Client: The target is 3-dehydroquinate dehydratase, a bacterial enzyme. Where does my nanobody sit on it?

Consultant: It is modelled against a helix face and the neighbouring strands and loops. All the structures and binding changes we discuss are computed, and none is confirmed by measurement.

Client: Here are the sequences, each numbered sequentially, with no antibody numbering scheme.

Target: MRFLVLHGPNLNLLGRREPEVYGRMTLDDINARLEQLALHHDVALDIVQSNHEGALIDAVHAAIGTADGIIVNPGALGHTSLALRDALAAAPPAIEVHLSNVHAREAFRHTSLLAPVCIGGIYGLGAAGYALALEALIDHLTPREPAPAGEG

Starting nanobody: QLQLVESGGGLVQAGGSMRLSCAASGSVSGYTMGWHRQAPGKQRELVAAIRRRITYYDDSVKGRFTISRDNTKNTVYLQMNSLKVEDTAVYYCARRDYPPGNDKTYWGQGTQVTVSS

Here is the predicted structure of the unmutated complex.
Amino acid sequence: MRFLVLHGPNLNLLGRREPEVYGRMTLDDINARLEQLALHHDVALDIVQSNHEGALIDAVHAAIGTADGIIVNPGALGHTSLALRDALAAAPPAIEVHLSNVHAREAFRHTSLLAPVCIGGIYGLGAAGYALALEALIDHLTPREPAPAGEG
Amino acid sequence: QLQLVESGGGLVQAGGSMRLSCAASGSVSGYTMGWHRQAPGKQRELVAAIRRRITYYDDSVKGRFTISRDNTKNTVYLQMNSLKVEDTAVYYCARRDYPPGNDKTYWGQGTQVTVSS
């Protein structure tokens, strides 16, 4: 399986800004840990960070027909971008991730425009949210088979 | 069709070292390459994997085994140090392809590694 991992605006500053909100891990630390987990699960990742809405949309478009699932931390675009929402609506299954608990922050962060087109979301678990999203996507895309009839 | 050929296996004393090689008939660059092993009566298990600059090791071999590759020779290596009797298995090289819609694994024929006490 192949997954697109999207990091939205300002996530390239992780570890240097607001560590009380986002933790002290850098984006490179998150990506390295996630790549090791992907190797363990025998899956591939394509990882993109951009501060540009159009670049994120282009990455989503490139994933149509090539990726099996998407992990998206949209940053602030999760609260504002209909264009990213529309792109994800046409894309493989997506899980939305936020490092912080957005519901414990400013009211303008309480609504996600992406949530209705994602299969689920994870917020408030810091960097662990990415690993959990990957595990959840692998499970979602892996057929569950009942115990074989007559298995002794 | 991609072919993977393992070499370098054989008999080695416990505590010894051995280097396995996997020659590919096609590119190894840009793919996930791995070493798996299968001991008698056991399931095949992932031992080590490499993709780009990221490596993974099973806990039972971490610190003792090193996966590497030479993209110009289309060759993947497994350096095995401080070998234990429990490392006795047939070792398989694998290339993982993730084409749209379906995954593929290419397997080598395997090479026997026997660690004697």

What touches what?

Consultant: The binder's CDR2 meets the target helix. Ile54 lies against Glu35, Gln36 and Leu39, Thr55 makes a backbone hydrogen bond to Gln36, and Tyr56 rests on Leu39 and His40, hydrogen bonding to the latter. Binder Arg51 sits near the target's like-charged Arg2.

In CDR3, Arg96 forms a salt bridge with target Asp42, and Tyr98 covers target Asp42, Val43 and Ala44. Pro100 touches target Gly65 and Thr66, while Asp103 hydrogen bonds to the backbone of target Met1.

Client: Does the binder mutation Arg96Leu favour or disfavour binding?

Consultant: It is predicted to disfavour binding strongly. Arginine lies against target Asp42 and pairs with its negative charge. Leucine is shorter and uncharged, and this candidate has no reliable pose, plausibly because the salt bridge is gone.

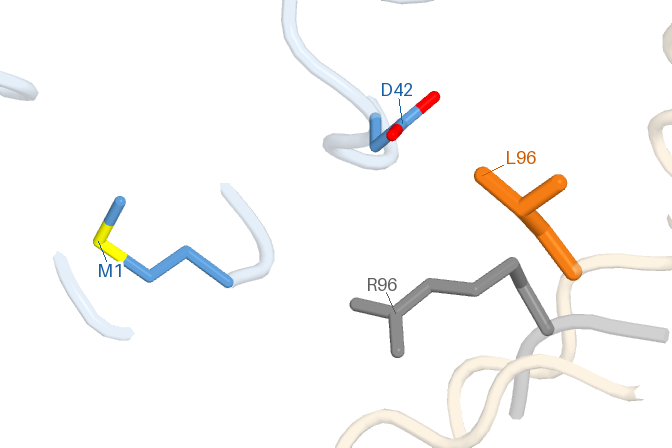
Arg96Leu beside target Met1 and Asp42, with the old side chain gray, the new one orange and target residues blue. In every panel, a dashed line is a polar contact in that particular model; some don't hold up in repeat predictions, and the text doesn't count them.

Client: Assume Tyr98Leu is introduced instead. Is binding predicted to drop?

Consultant: Yes, it's predicted to drop sharply. Tyrosine hydrogen bonds to target Asp42 and spreads over Asp42, Val43 and Ala44. With leucine, no convincing placement emerges, which suggests that a branched aliphatic group cannot replace the flat ring.

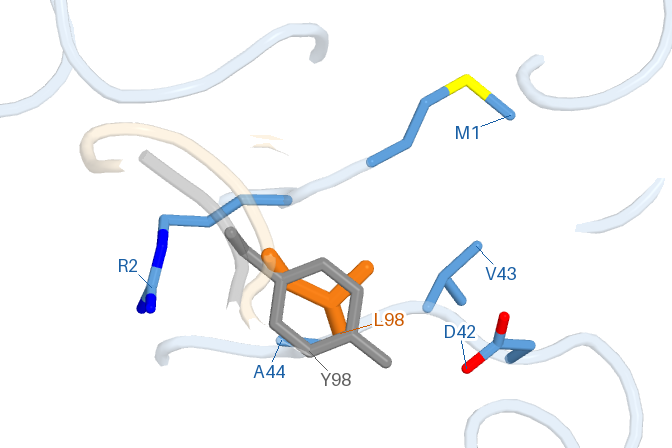
Tyr98Leu laid onto the earlier pose, with target Asp42, Val43 and Ala44.

Client: Does Ile54Leu together with Arg96Glu help or hurt?

Consultant: It hurts badly in the prediction, so the starting design remains our reference, the best so far. Ile54 normally fits against the target helix and Arg96 pairs with target Asp42, but this candidate's contacts are uncertain. Glutamate would probably repel Asp42, although the paired mutations cannot be judged separately.

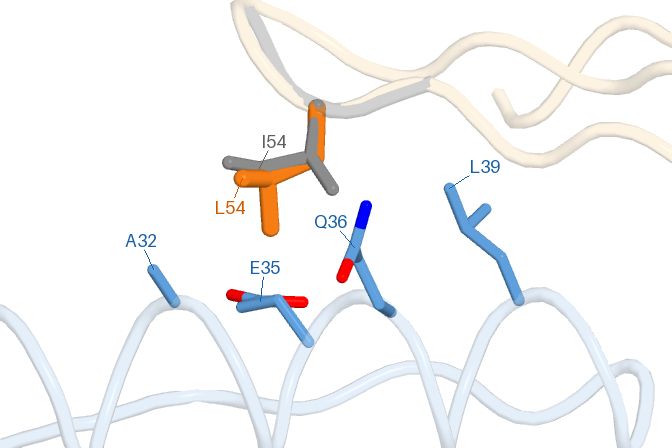
Ile54Leu laid onto the earlier pose, with target Ala32, Glu35, Gln36 and Leu39.

Client: What verdict would you give Tyr98Phe?

Consultant: Favourable; predicted binding goes up, and this becomes the reference. The ring still covers target Asp42, Val43 and Ala44, while the hydrogen bond to Asp42 disappears with the hydroxyl. Taken with the leucine result, that points to the ring as the useful part. The hydroxyl may cost more to pull out of water than its bond repays.

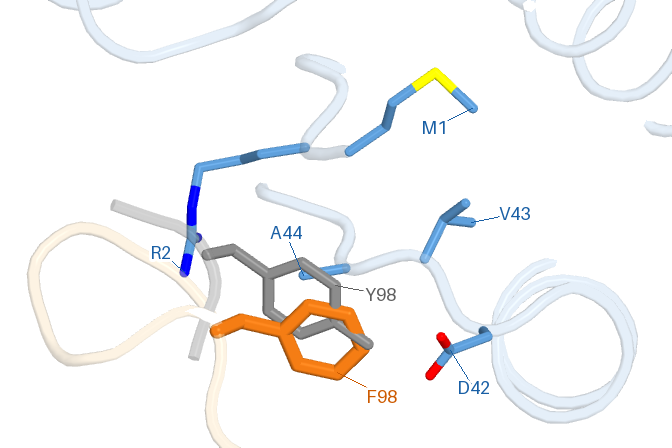
Tyr98Phe with target Asp42, Val43 and Ala44.

Client: Is a candidate adding Thr32Ala predicted to bind more strongly?

Consultant: No, it's predicted to bind far more weakly. In the reference, this CDR1 threonine touches Leu39 on the target helix. With alanine the binder has no dependable pose, perhaps because a lone methyl group is too short to reach that leucine.

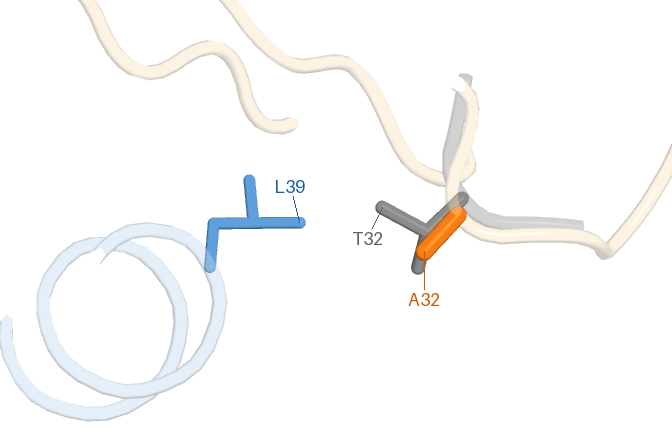
Thr32Ala with target Leu39.

Client: What is the impact of Thr32Val with Arg53Glu on binding strength?

Consultant: Computed binding strength increases, and both mutations join Phe98 in the reference. Valine keeps threonine's branched shape and its contact with target Leu39, but swaps a hydroxyl for a methyl, which should suit a hydrophobic neighbour. Binder position 53, in CDR2, has no lasting target contact before or after. Its charge reversal could still matter, so neither mutation gets sole credit.

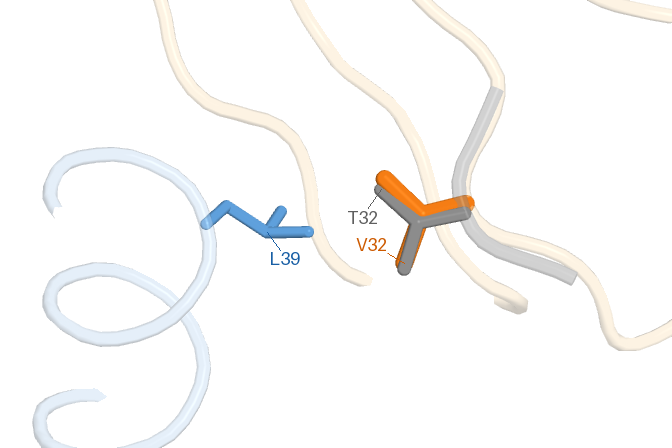
Thr32Val with target Leu39.

Client: Tell me whether Arg96Asn favours or disfavours binding.

Consultant: It disfavours binding in the prediction. The salt bridge to target Asp42 is lost, and the binder adopts a different pose, with Asn96 hydrogen bonding to target Gln36. A short, neutral amide apparently cannot hold CDR3 where arginine does.

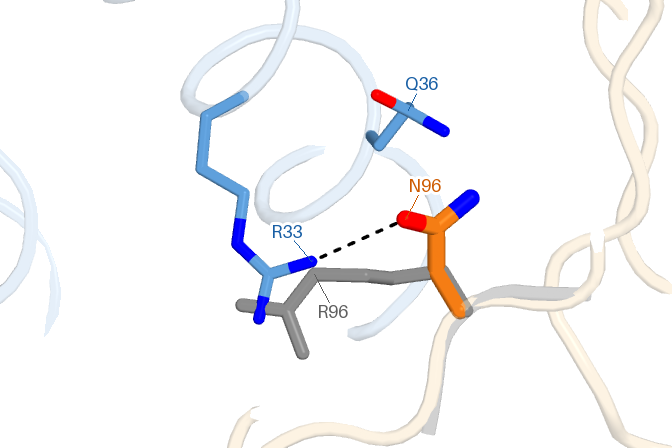
Arg96Asn with target Arg33 and Gln36, the old binder laid onto the new pose.

Client: Suppose Thr55Asn is introduced. Is binding expected to drop?

Consultant: Yes, it's expected to drop. Both residues make the same backbone hydrogen bond from CDR2 to target Gln36, so the contacts don't explain the loss. The reference keeps threonine.

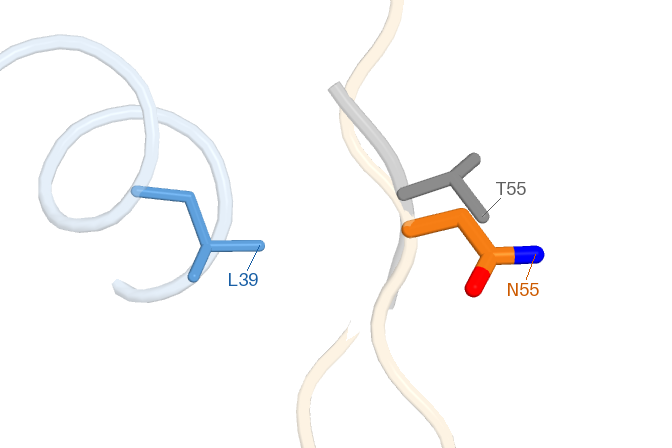
Thr55Asn with target Leu39.

Client: Do Val32Leu and Ile54Thr together help or hurt?

Consultant: They are predicted to hurt a great deal. Binder Val32 touches target Leu39, while Ile54 lies along the target's Ala32, Glu35, Gln36 and Leu39. The candidate cannot be placed with confidence. Leucine might crowd the helix, and the smaller, polar threonine might cover it poorly; either or both could be responsible.

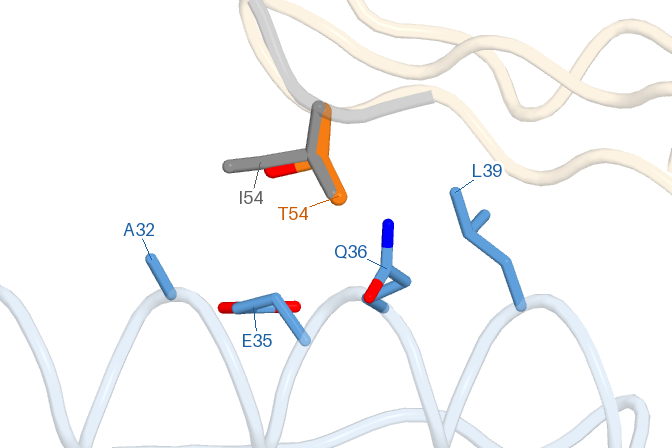
Ile54Thr laid onto the earlier pose, with target Ala32, Glu35, Gln36 and Leu39.

Client: What is your verdict on Pro99Leu?

Consultant: Neutral; predicted binding is about flat, and the reference stands. Pro99 in CDR3 has a backbone hydrogen bond to target Arg2, whereas leucine makes no persistent contact. Meanwhile, binder Phe98 gains a backbone hydrogen bond to Arg2, and Asp103 bonds to the backbone of target Met1. The gains and the loss may roughly cancel.

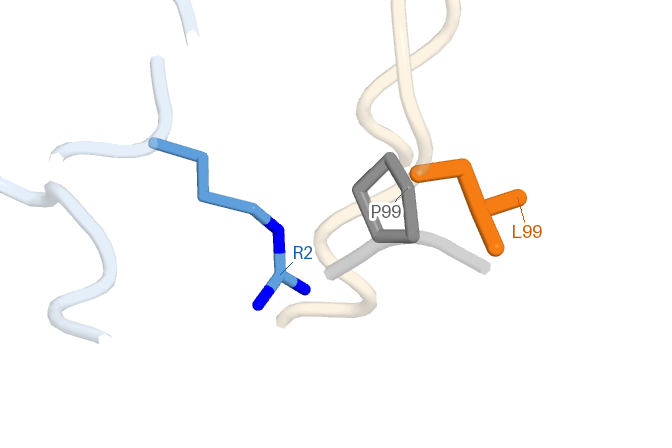
Pro99Leu with target Arg2.

Client: Is the candidate with Tyr56Thr and Arg96Lys predicted to bind more strongly?

Consultant: No, the prediction is much weaker binding. Tyr56 normally covers target Leu39 and His40, and Arg96 pairs with target Asp42; here no trustworthy pose appears. Threonine lacks the ring's reach, and lysine keeps the charge but lacks arginine's flat, forked hydrogen-bonding group. Since they come together, we can't tell whether lysine alone would serve.

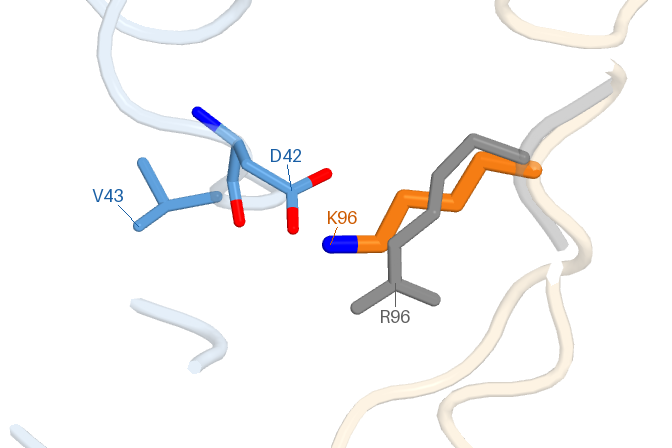
Arg96Lys laid onto the earlier pose, with target Asp42 and Val43.

Client: Identify the impact of Tyr56Asn with Arg96Gly.

Consultant: Modelled binding strength decreases steeply. Asparagine removes the ring that rests on target Leu39 and His40, along with the hydroxyl suited to bonding with His40. Glycine leaves no side chain for target Asp42. The pose is unresolved, possibly because CDR2 and CDR3 lose their footing together.

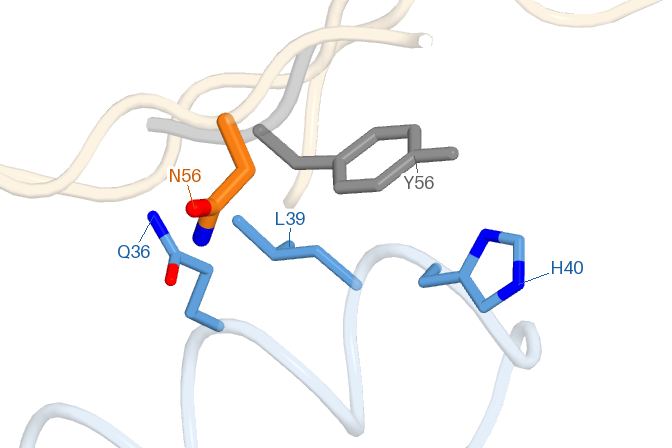
Tyr56Asn laid onto the earlier pose, with target Gln36, Leu39 and His40.

Client: Does Pro99Ser favour or disfavour binding?

Consultant: It is predicted to favour binding, and Ser99 enters the reference. Serine only grazes target Arg2, and the backbone hydrogen bond to that residue passes from Pro99 to Phe98. Binder Asp103 gains its bond to the backbone of target Met1, and Pro100 settles against target Thr66.

Leucine brings the same hydrogen bonds with no net benefit, so removing proline seems insufficient. The difference may lie in the Pro100 contact, or in a small polar side chain suiting a position with little target surface to cover.

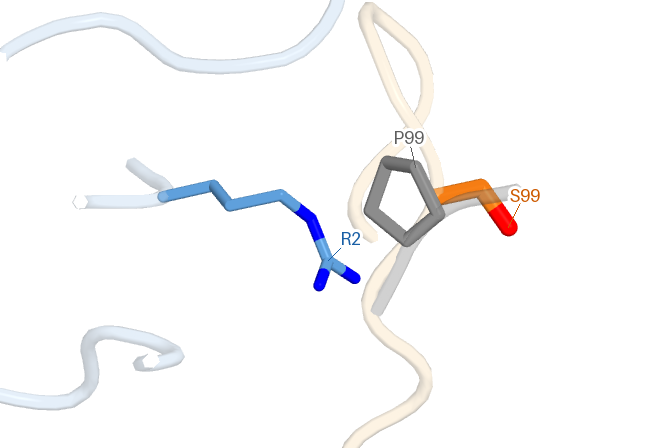
Pro99Ser with target Arg2.

Client: If Glu53Asp is introduced, is binding predicted to drop?

Consultant: No, it's predicted to stay about level. Neither side chain holds a steady contact with the target, and both are negative, so shortening this one probably changes little. The reference keeps Glu53.

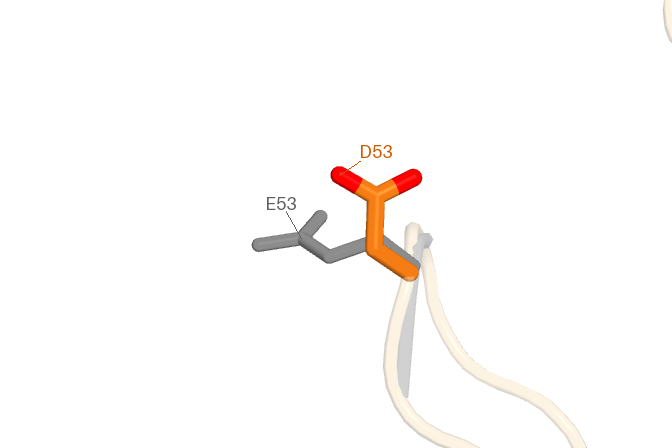
Glu53Asp, with no target residue close enough to be drawn.

Client: Does Arg96Asp combined with Phe98Trp help or hurt?

Consultant: It hurts severely, according to the prediction. In the reference, both positions meet target Asp42, and Phe98 also contacts target Arg2, Val43 and Ala44. The candidate has no credible pose. Aspartate would put like charges together, and tryptophan may be too bulky, but its own effect is unknown because losing Arg96 is already damaging in other candidates.

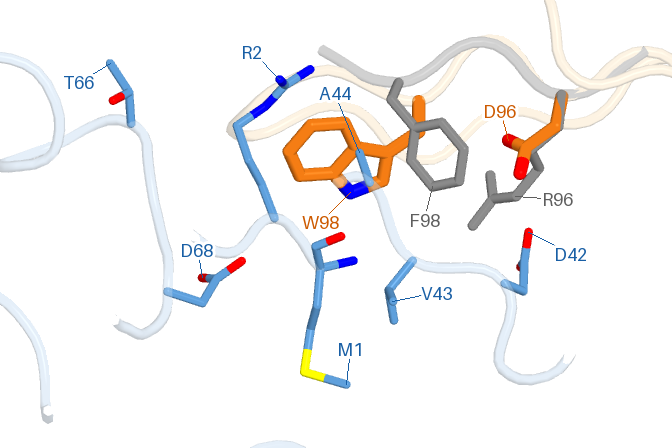
Phe98Trp and Arg96Asp laid onto the earlier pose, with target Arg2, Asp42, Val43 and Ala44.

Client: What verdict would you give Thr55His with Arg96His?

Consultant: Unfavourable; computed binding goes far down. The reference has Thr55's backbone bond to target Gln36 and Arg96's salt bridge to target Asp42, while this candidate's placement is too uncertain to assign contacts. Histidine is shorter than arginine and mostly neutral, so it is probably a poor partner for Asp42. The mutation at 55 may add to the loss.

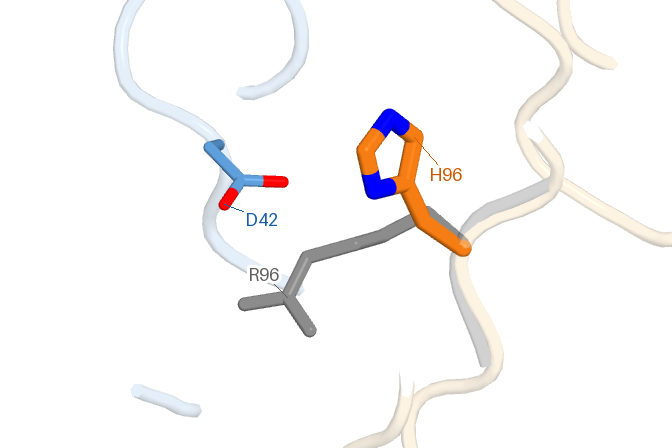
Arg96His laid onto the earlier pose, with target Asp42.

Client: Which design comes out best overall?

Consultant: The one carrying Thr32Val, Arg53Glu, Tyr98Phe and Pro99Ser. It is predicted to bind far better than the start, with a confidently modelled interface.

Its sequence is: QLQLVESGGGLVQAGGSMRLSCAASGSVSGYVMGWHRQAPGKQRELVAAIRREITYYDDSVKGRFTISRDNTKNTVYLQMNSLKVEDTAVYYCARRDFSPGNDKTYWGQGTQVTVSS

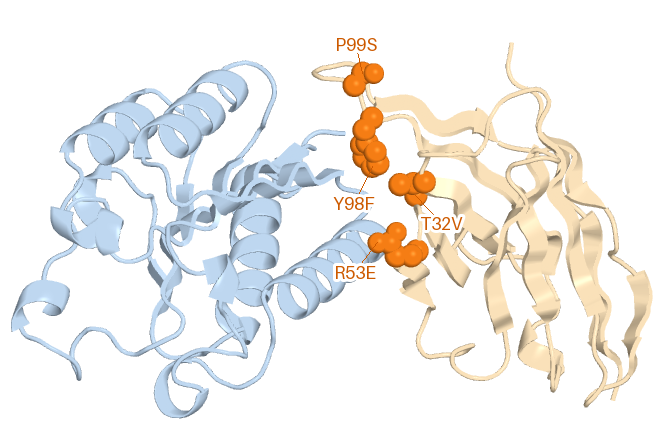
The whole final complex, with the target pale blue, the binder pale orange and the side chains that differ from the start as orange spheres.

Client: So what does this target want from a binder?

Consultant: Around target Asp42, the predictions favour arginine at binder position 96 for the salt bridge, and phenylalanine at 98 to lie across Asp42, Val43 and Ala44. They prefer serine at 99, with Phe98 bonding to target Arg2, Pro100 touching target Thr66 and Asp103 reaching the backbone of target Met1.

On the helix, they favour surrounding target Leu39 with nonpolar surface from binder Val32, Ala49, Ile54 and Tyr56. Polar contacts border that patch: Tyr56 to target His40, Thr55 to target Gln36, and an Arg51 salt bridge to target Glu35. Position 53 accepts either acidic residue.

They argue against replacing Arg96, and against leucine at 98, alanine at 32 or asparagine at 55. Keeping Ile54 and Tyr56 also looks prudent, although the evidence against changing them comes only from paired mutations.